Tuning a nanobody against an HTH family transcriptional regulator

A phenylalanine on one of the target's strands forms a hydrophobic patch with nearby isoleucines, and charged side chains line its rim. The target is an HTH family transcriptional regulator protein, possibly just one domain of it, and the binder is a nanobody.

Target: MSAKKSFRPKILQTIRQANDNGDAAAAFYEDRRKWAEYLVAMPGLSDRAFRVGYWLSRRMNGDDKCCWYSVPGIAERMGKSERSIRYGIAELRERNVLIVIEEKGKQNCYFLHAPFM

Starting nanobody: QVQLVESVGGLVQPGDSLRLSCAASGPYASLATMAWFRQVPGKEREFVSHIIVVGYAEYADSVEGRFTISRDSAKRTVYLQMNTLAPEDTAAYYCAASEKYNQYYYLINAYDSWGQGTLVTVSS

This is the structural model for those sequences.
Amino acid sequence: MSAKKSFRPKILQTIRQANDNGDAAAAFYEDRRKWAEYLVAMPGLSDRAFRVGYWLSRRMNGDDKCCWYSVPGIAERMGKSERSIRYGIAELRERNVLIVIEEKGKQNCYFLHAPFM
Amino acid sequence: QVQLVESVGGLVQPGDSLRLSCAASGPYASLATMAWFRQVPGKEREFVSHIIVVGYAEYADSVEGRFTISRDSAKRTVYLQMNTLAPEDTAAYYCAASEKYNQYYYLINAYDSWGQGTLVTVSS
Repeated sequence: MSAKKSFRPKILQTIRQANDNGDAAAAFYEDRRKWAEYLVAMPGLSDRAFRVGYWLSRRMNGDDKCCWYSVPGIAERMGKSERSIRYGIAELRERNVLIVIEEKGKQNCYFLHAPFM
Repeated sequence: QVQLVESVGGLVQPGDSLRLSCAASGPYASLATMAWFRQVPGKEREFVSHIIVVGYAEYADSVEGRFTISRDSAKRTVYLQMNTLAPEDTAAYYCAASEKYNQYYYLINAYDSWGQGTLVTVSS
């Protein structure tokens, strides 16, 4: 099992090296915009899931292309219960629009996903 | 429906390097993850490595530091660079893919599609 990682995932080190030019970052910001529109148009997506997803997406930048937060941390910053955040995240995962990397003892890492990405 | 085709493997000596590739084709929107597994005859297929859409990768402990997984910019081909090969790396190597990320990525049932396998032999 290679589940154990440093606080900052290896992917962030790899992405920063690969993103030494600006083209990859610009592509990410355009994909993030399209991702939000994709969720707006998604039938049956709850308002809760959309708000959680949008909040997370805005903490991602073109260099990292992800963000790290614990569920309690998201809950505190959004003024929501942890249960509400967990339900929102679970809905996004079920819809295959959010990838969540869970490592024991570390904050979750969140990535966007969509058919065009 | 997704078809995965691995490159030809090979016979190499201990310490050599070999690069495998696997090309995806067919009707799919986007593959969240692509992976490599391997199977020694008489044993179960075991996880080697996976990579998700943005390049995040995980490795089995036995290959970390020696093997590197990557994917092309079109996200249709995955590669496995195998350095410092040893006889214990001898196996059939299988490409796998899934449209959806599964946190149990090291299990065979996390993947929707599989390649035919390609043999890598490291002489002893």

Numbering runs sequentially along each chain, without an antibody scheme. All structures and changes in binding are computed, and none has been checked by experiment. Each mutant is made from the working design, the best so far, and compared with it. Mutations are always in the binder.

1. The mutations are I52->Y in CDR2 and Y105->N in CDR3. I52 rests against target F111, while Y105 only grazes target S2 and A3. The mutant is predicted to be far worse than the working design and is dropped. No reliable complex emerges. Tyrosine may crowd the patch, but paired mutations cannot be judged separately.

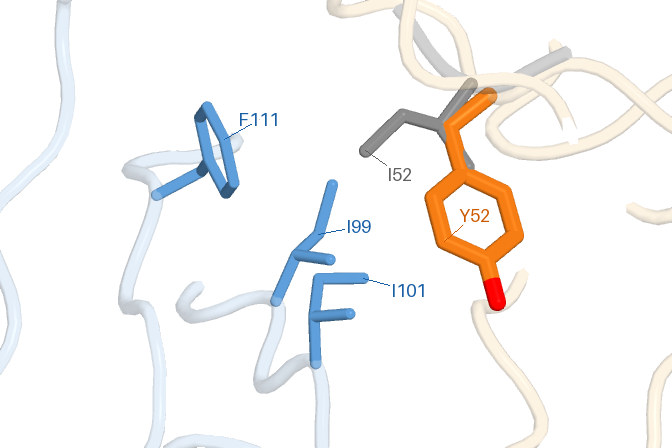
I52->Y near target I99, I101 and F111, with the old side chain gray, the new one orange and target residues blue. Only one of the repeated predictions is pictured each time, with dashes for its possible hydrogen bonds; the text goes by what most predictions agree on, which may be fewer bonds.

2. S30->F in CDR1 accompanies I52->L. S30 lies against target P115 and hydrogen-bonds to the backbone of target M117; I52 contacts target F111. This variant is expected to be far less able to bind, and it is set aside. Its placement is uncertain. Phenylalanine lacks serine's hydroxyl, and leucine branches differently from isoleucine, so either could disturb the fit.

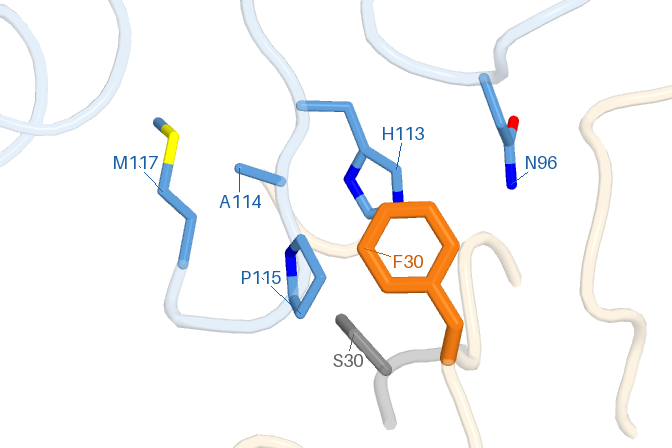
S30->F near target H113, P115 and M117.

3. G55->A in CDR2 comes with E99->F in CDR3. G55 has no lasting target contact, and E99 hydrogen-bonds through its backbone to target N96. The prediction is that binding weakens greatly, so neither is kept. There is no dependable structure to inspect, though both substitutions could alter loop shape.

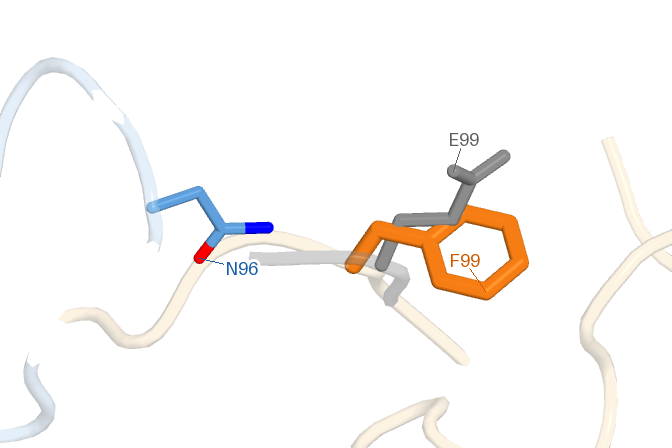
E99->F near target N96, overlaid on the earlier pose.

4. S30->E and Y101->E introduce two acids. S30 meets target P115 and M117, and CDR3's Y101 lies across target I99 and I101. The mutant is computed to be far worse and is discarded. It finds no convincing position on the target. Placing charge against two isoleucines is a plausible cost.

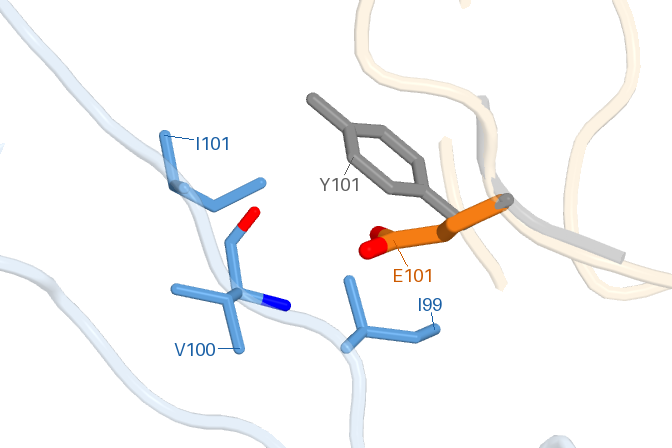
Y101->E near target I99, V100 and I101, overlaid on the earlier pose.

5. V53->S and V54->Y change neighbors in CDR2. V53 brushes target I99 and H113, and V54 sits against target F111. This variant is predicted to bind better and becomes the working design. The binder shifts, and Y54 reaches target F28, D31, K65 and M117, hydrogen-bonding to D31. S53 lightly touches target F111, L112, H113 and M117. Binder I52 gains target I99, and binder Y56 gains target F111. The benefit may come from this reseating as much as from either new side chain.

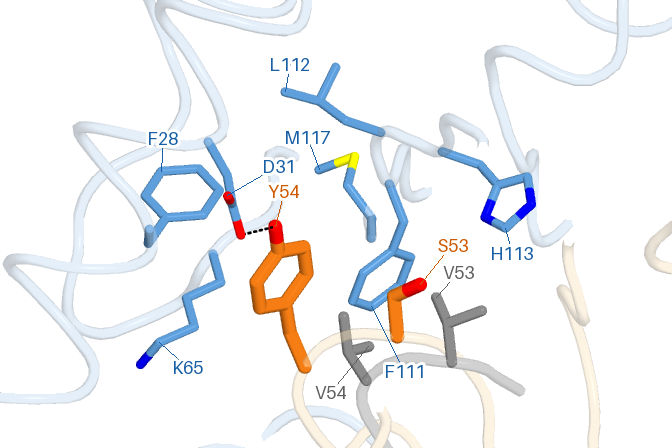
V54->Y and V53->S among target F28, D31, K65, F111 and H113.

6. A32->I in CDR1 is paired with Y101->I. A32 contacts target H113, and Y101 covers target I99 and I101. Binding is expected to weaken sharply, and the mutant is dropped. No trustworthy complex forms. Position 32 may have little spare room, or isoleucine may be a poor substitute for the broad ring at 101.

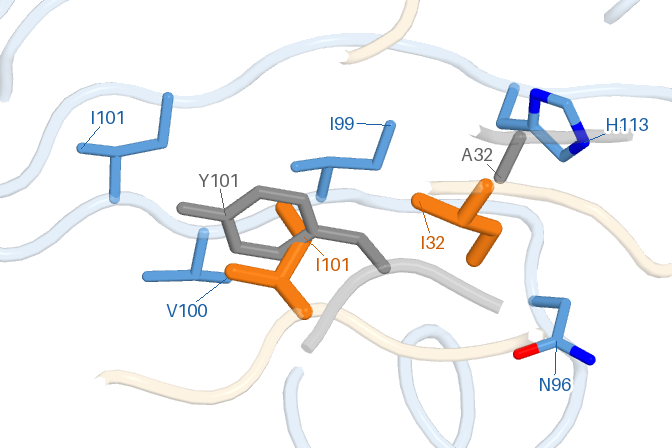
A32->I and Y101->I near target I99, I101 and H113.

7. G55->L and CDR3's Y106->W enlarge two residues that have no consistent target contact. The mutant is predicted to be worse than the working design, which stays. L55 skims target I15, Q17 and N19, and W106 lies against target F7, but the binder moves and its Y56 loses target I11. The added contacts apparently fail to make up for the displacement.

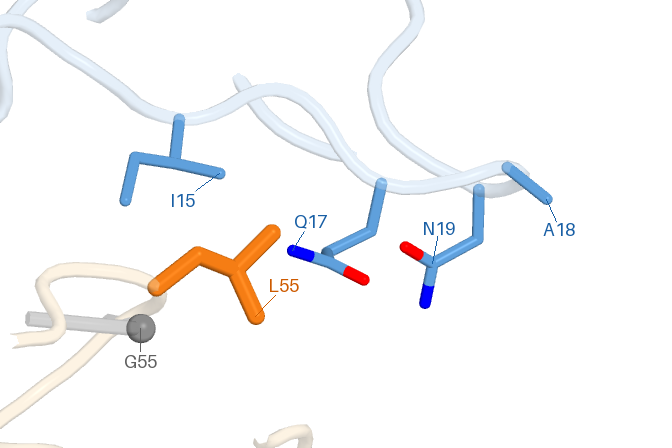
G55->L near target I15, Q17 and N19.

8. I52->W and Y56->I change two hydrophobic CDR2 residues. I52 touches target I99 and F111, while Y56 spans target F7, I11, I101 and F111. The variant is expected to be far less able to bind and is not kept. Its binding mode is unresolved. Swapping where the large and small side chains sit probably spoils the match of shapes.

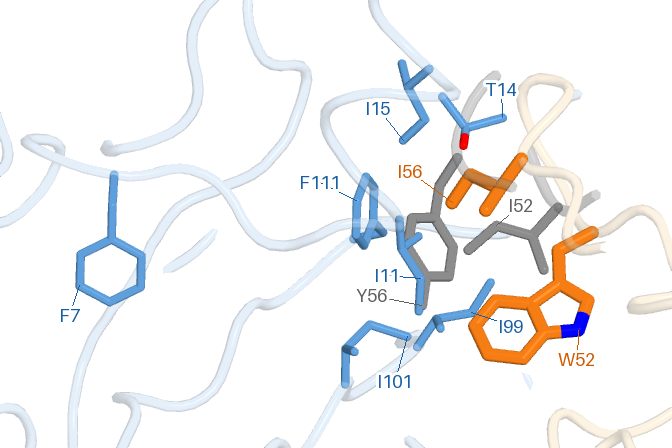
Y56->I and I52->W near target F7, I11, I99, I101 and F111.

9. I52->H comes with Y54->N. I52 contacts target I99 and F111; Y54 contacts target F28, K65 and M117 and hydrogen-bonds to target D31. The calculation suggests much weaker binding, so both are dropped. No reliable arrangement appears. These more polar residues may cover the hydrophobic surface poorly.

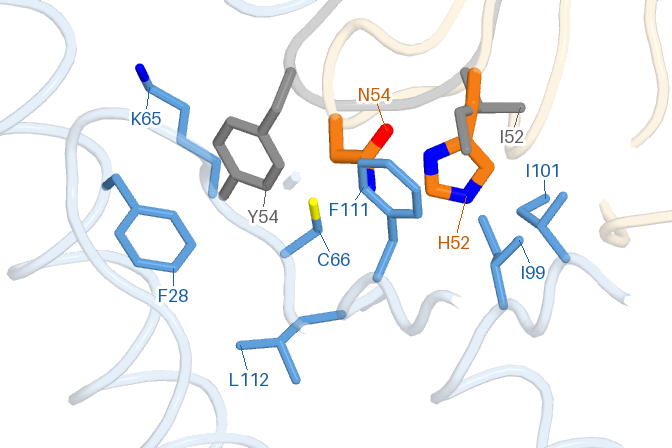
Y54->N and I52->H near target F28, K65, I99 and F111, overlaid on the earlier pose.

10. E58->R in CDR2 joins K100->R in CDR3. E58 grazes target K10. K100 forms a salt bridge and a backbone hydrogen bond with target E94 and rests against target N96. The mutant is predicted to be better and becomes the working design. R58 contacts target I11 and forms a salt bridge with target E103, an acid that lay near E58 in the starting design. R100 gives up its salt bridge but hydrogen-bonds to the backbones of target R93 and E94, still touching N96. As the pose shifts, binder I52 trades target I99 for I101, and framework K75 meets target M117, bonding to its backbone. Better charge pairing and arginine's several hydrogen-bond donors may both help.

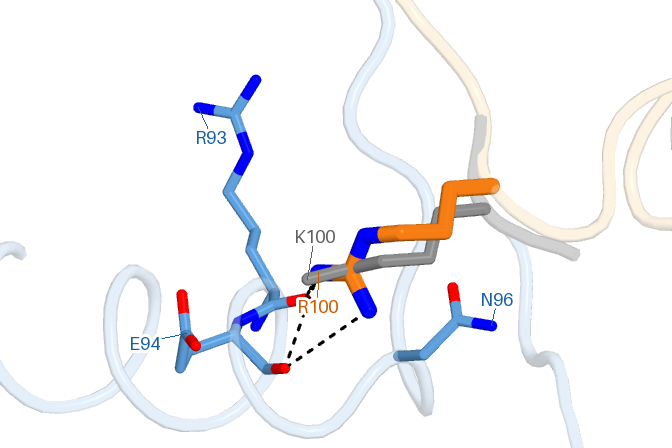
K100->R near target R93, E94 and N96.

11. Y54->V is combined with A57->I, both in CDR2. Y54 touches target F28, K65 and M117 and bonds to target D31; A57 brushes target L12. This variant is expected to bind better and is carried forward. V54 nestles against target I15, K65 and F111, while I57 makes no persistent contact. Binder S30 gains a backbone hydrogen bond to target H113. Binder A32 and I52 move onto target I99, leaving H113 and F111 respectively, and binder K75 stops packing against target M117. Valine may suit the present pose, though I57 could contribute indirectly.

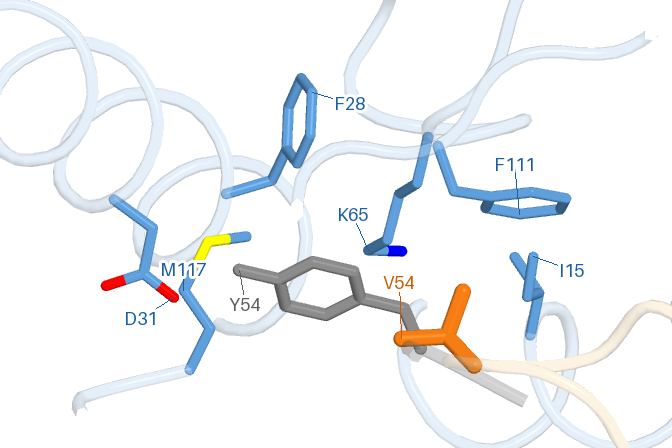
Y54->V among target I15, F28, D31, K65 and F111.

12. M34->T in CDR1 accompanies V54->Y. M34 has no steady contact, and V54 touches target I15, K65 and F111. Binding is predicted to weaken, so the working design stands. T34 stays clear of the target, while Y54 contacts target F28, K65, F111 and M117 and bonds to D31. The binder shifts, losing its S30 and K75 hydrogen bonds and A32's contact with target I99. Tyrosine was part of a gain in mutant 5, so its value probably depends on the accompanying residues.

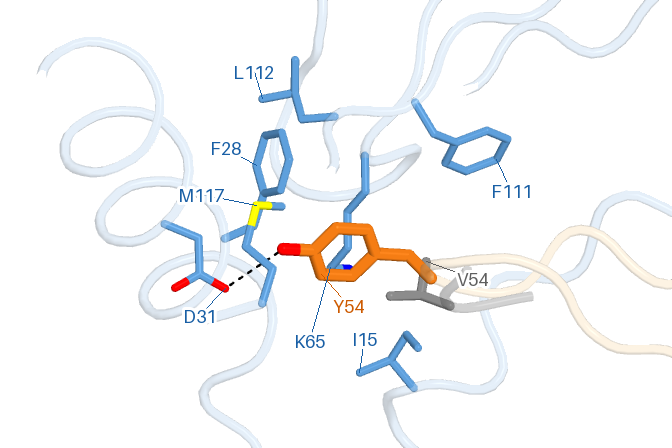
V54->Y among target F28, D31, K65, F111 and M117.

13. E99->L and Q103->N both alter CDR3. E99 makes its backbone bond to target N96, and Q103 just reaches target E102. The mutant is computed to be far worse and is set aside. It has no dependable placement. Leucine retains the same backbone groups, so the known contacts do not explain the loss.

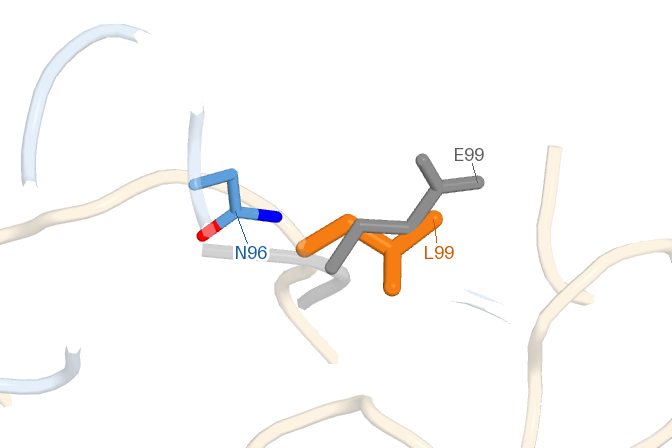
E99->L near target N96, overlaid on the earlier pose.

14. V54->Y is now paired with E99->L. V54 meets target I15, K65 and F111, and E99 bonds to target N96. This variant is expected to be far less able to bind and is dropped. Its position is again uncertain. Every mutant with a hydrophobic residue at 99 has fared this way, suggesting that glutamate supports the loop, although it is never changed alone.

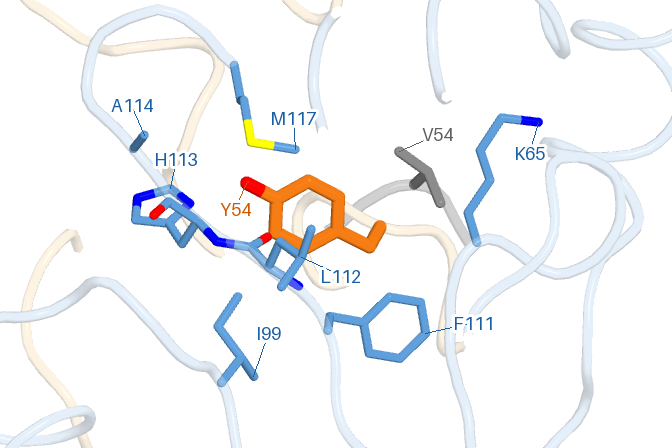
V54->Y near target K65, F111 and M117, overlaid on the earlier pose.

15. T33->G in CDR1 comes with Q103->N. T33 has no lasting contact, and Q103 brushes target E102. The prediction is much weaker binding, and neither is kept. N103 hydrogen-bonds to target E102, and G33 makes no steady contact. However, binder S30 loses its bond to target H113, A32 loses target I99, and Y56 loses target C109. Glycine may loosen CDR1 at a cost that one new hydrogen bond cannot repay.

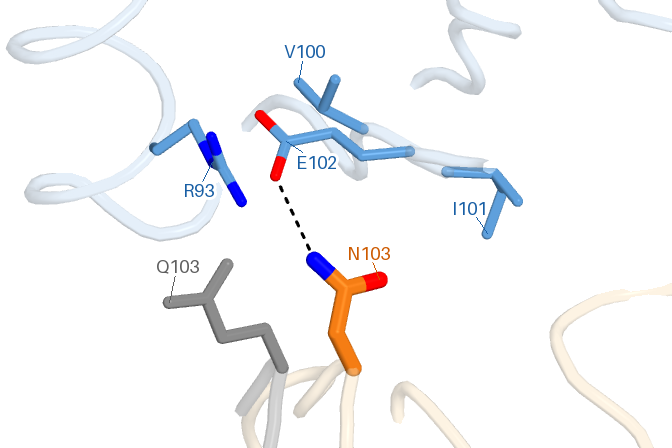
Q103->N near target I101 and E102.

16. A32->D is paired with Y59->D in CDR2. A32 rests against target I99, and Y59 grazes target K10. The mutant is predicted to be far worse and is discarded. No credible complex results. An aspartate buried against isoleucine is a likely penalty, though losing Y59 may also matter.

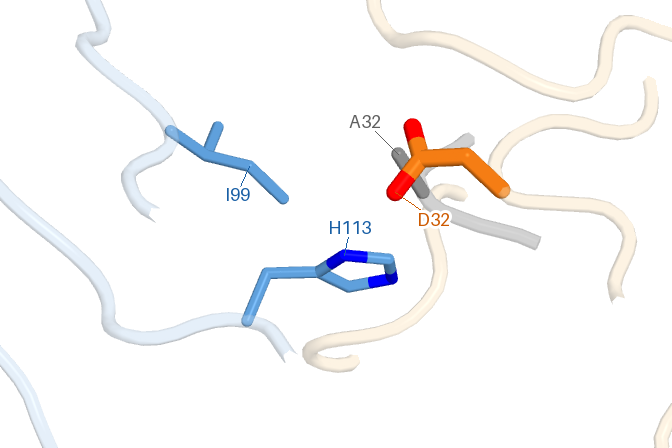
A32->D near target I99 and H113.

The best design is mutant 11, which differs from the start by V53->S, A57->I, E58->R and K100->R. It is predicted to bind far better than the starting nanobody, with a confidently modelled interface.

Final nanobody: QVQLVESVGGLVQPGDSLRLSCAASGPYASLATMAWFRQVPGKEREFVSHIISVGYIRYADSVEGRFTISRDSAKRTVYLQMNTLAPEDTAAYYCAASERYNQYYYLINAYDSWGQGTLVTVSS

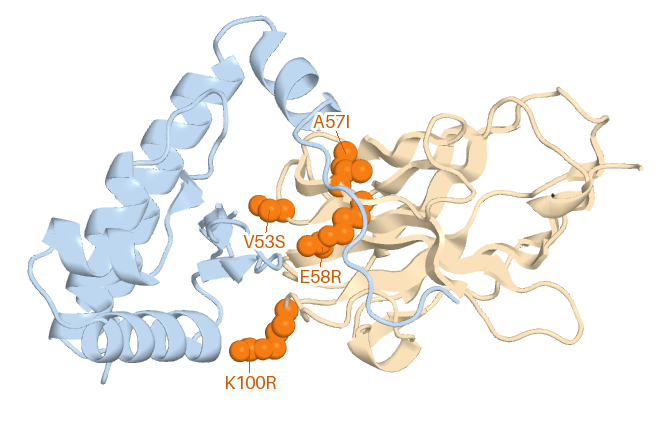
The whole final complex, with the target pale blue, the binder pale orange and side chains that differ from the start as orange spheres.

The predictions favor a close hydrophobic fit over target I99, I101 and F111. Binder I52, V54, Y56 and Y101 supply it through branched aliphatic side chains and aromatic rings, with small A32 and S53 alongside. At the rim, they favor arginine at binder 58 opposite target E103, and arginine at 100 donating hydrogen bonds to the backbone of target R93 and E94. Binder S30 bonds to target H113 and A114, K75 to target M117, and E99, through its backbone, to target N96.

Since every mutation is tested in a pair, the cautions are inferences. The predictions argue against replacing binder I52, putting acids against the hydrophobic patch, making position 99 hydrophobic, or changing G55 or T33. They favor added contacts only when the central fit survives.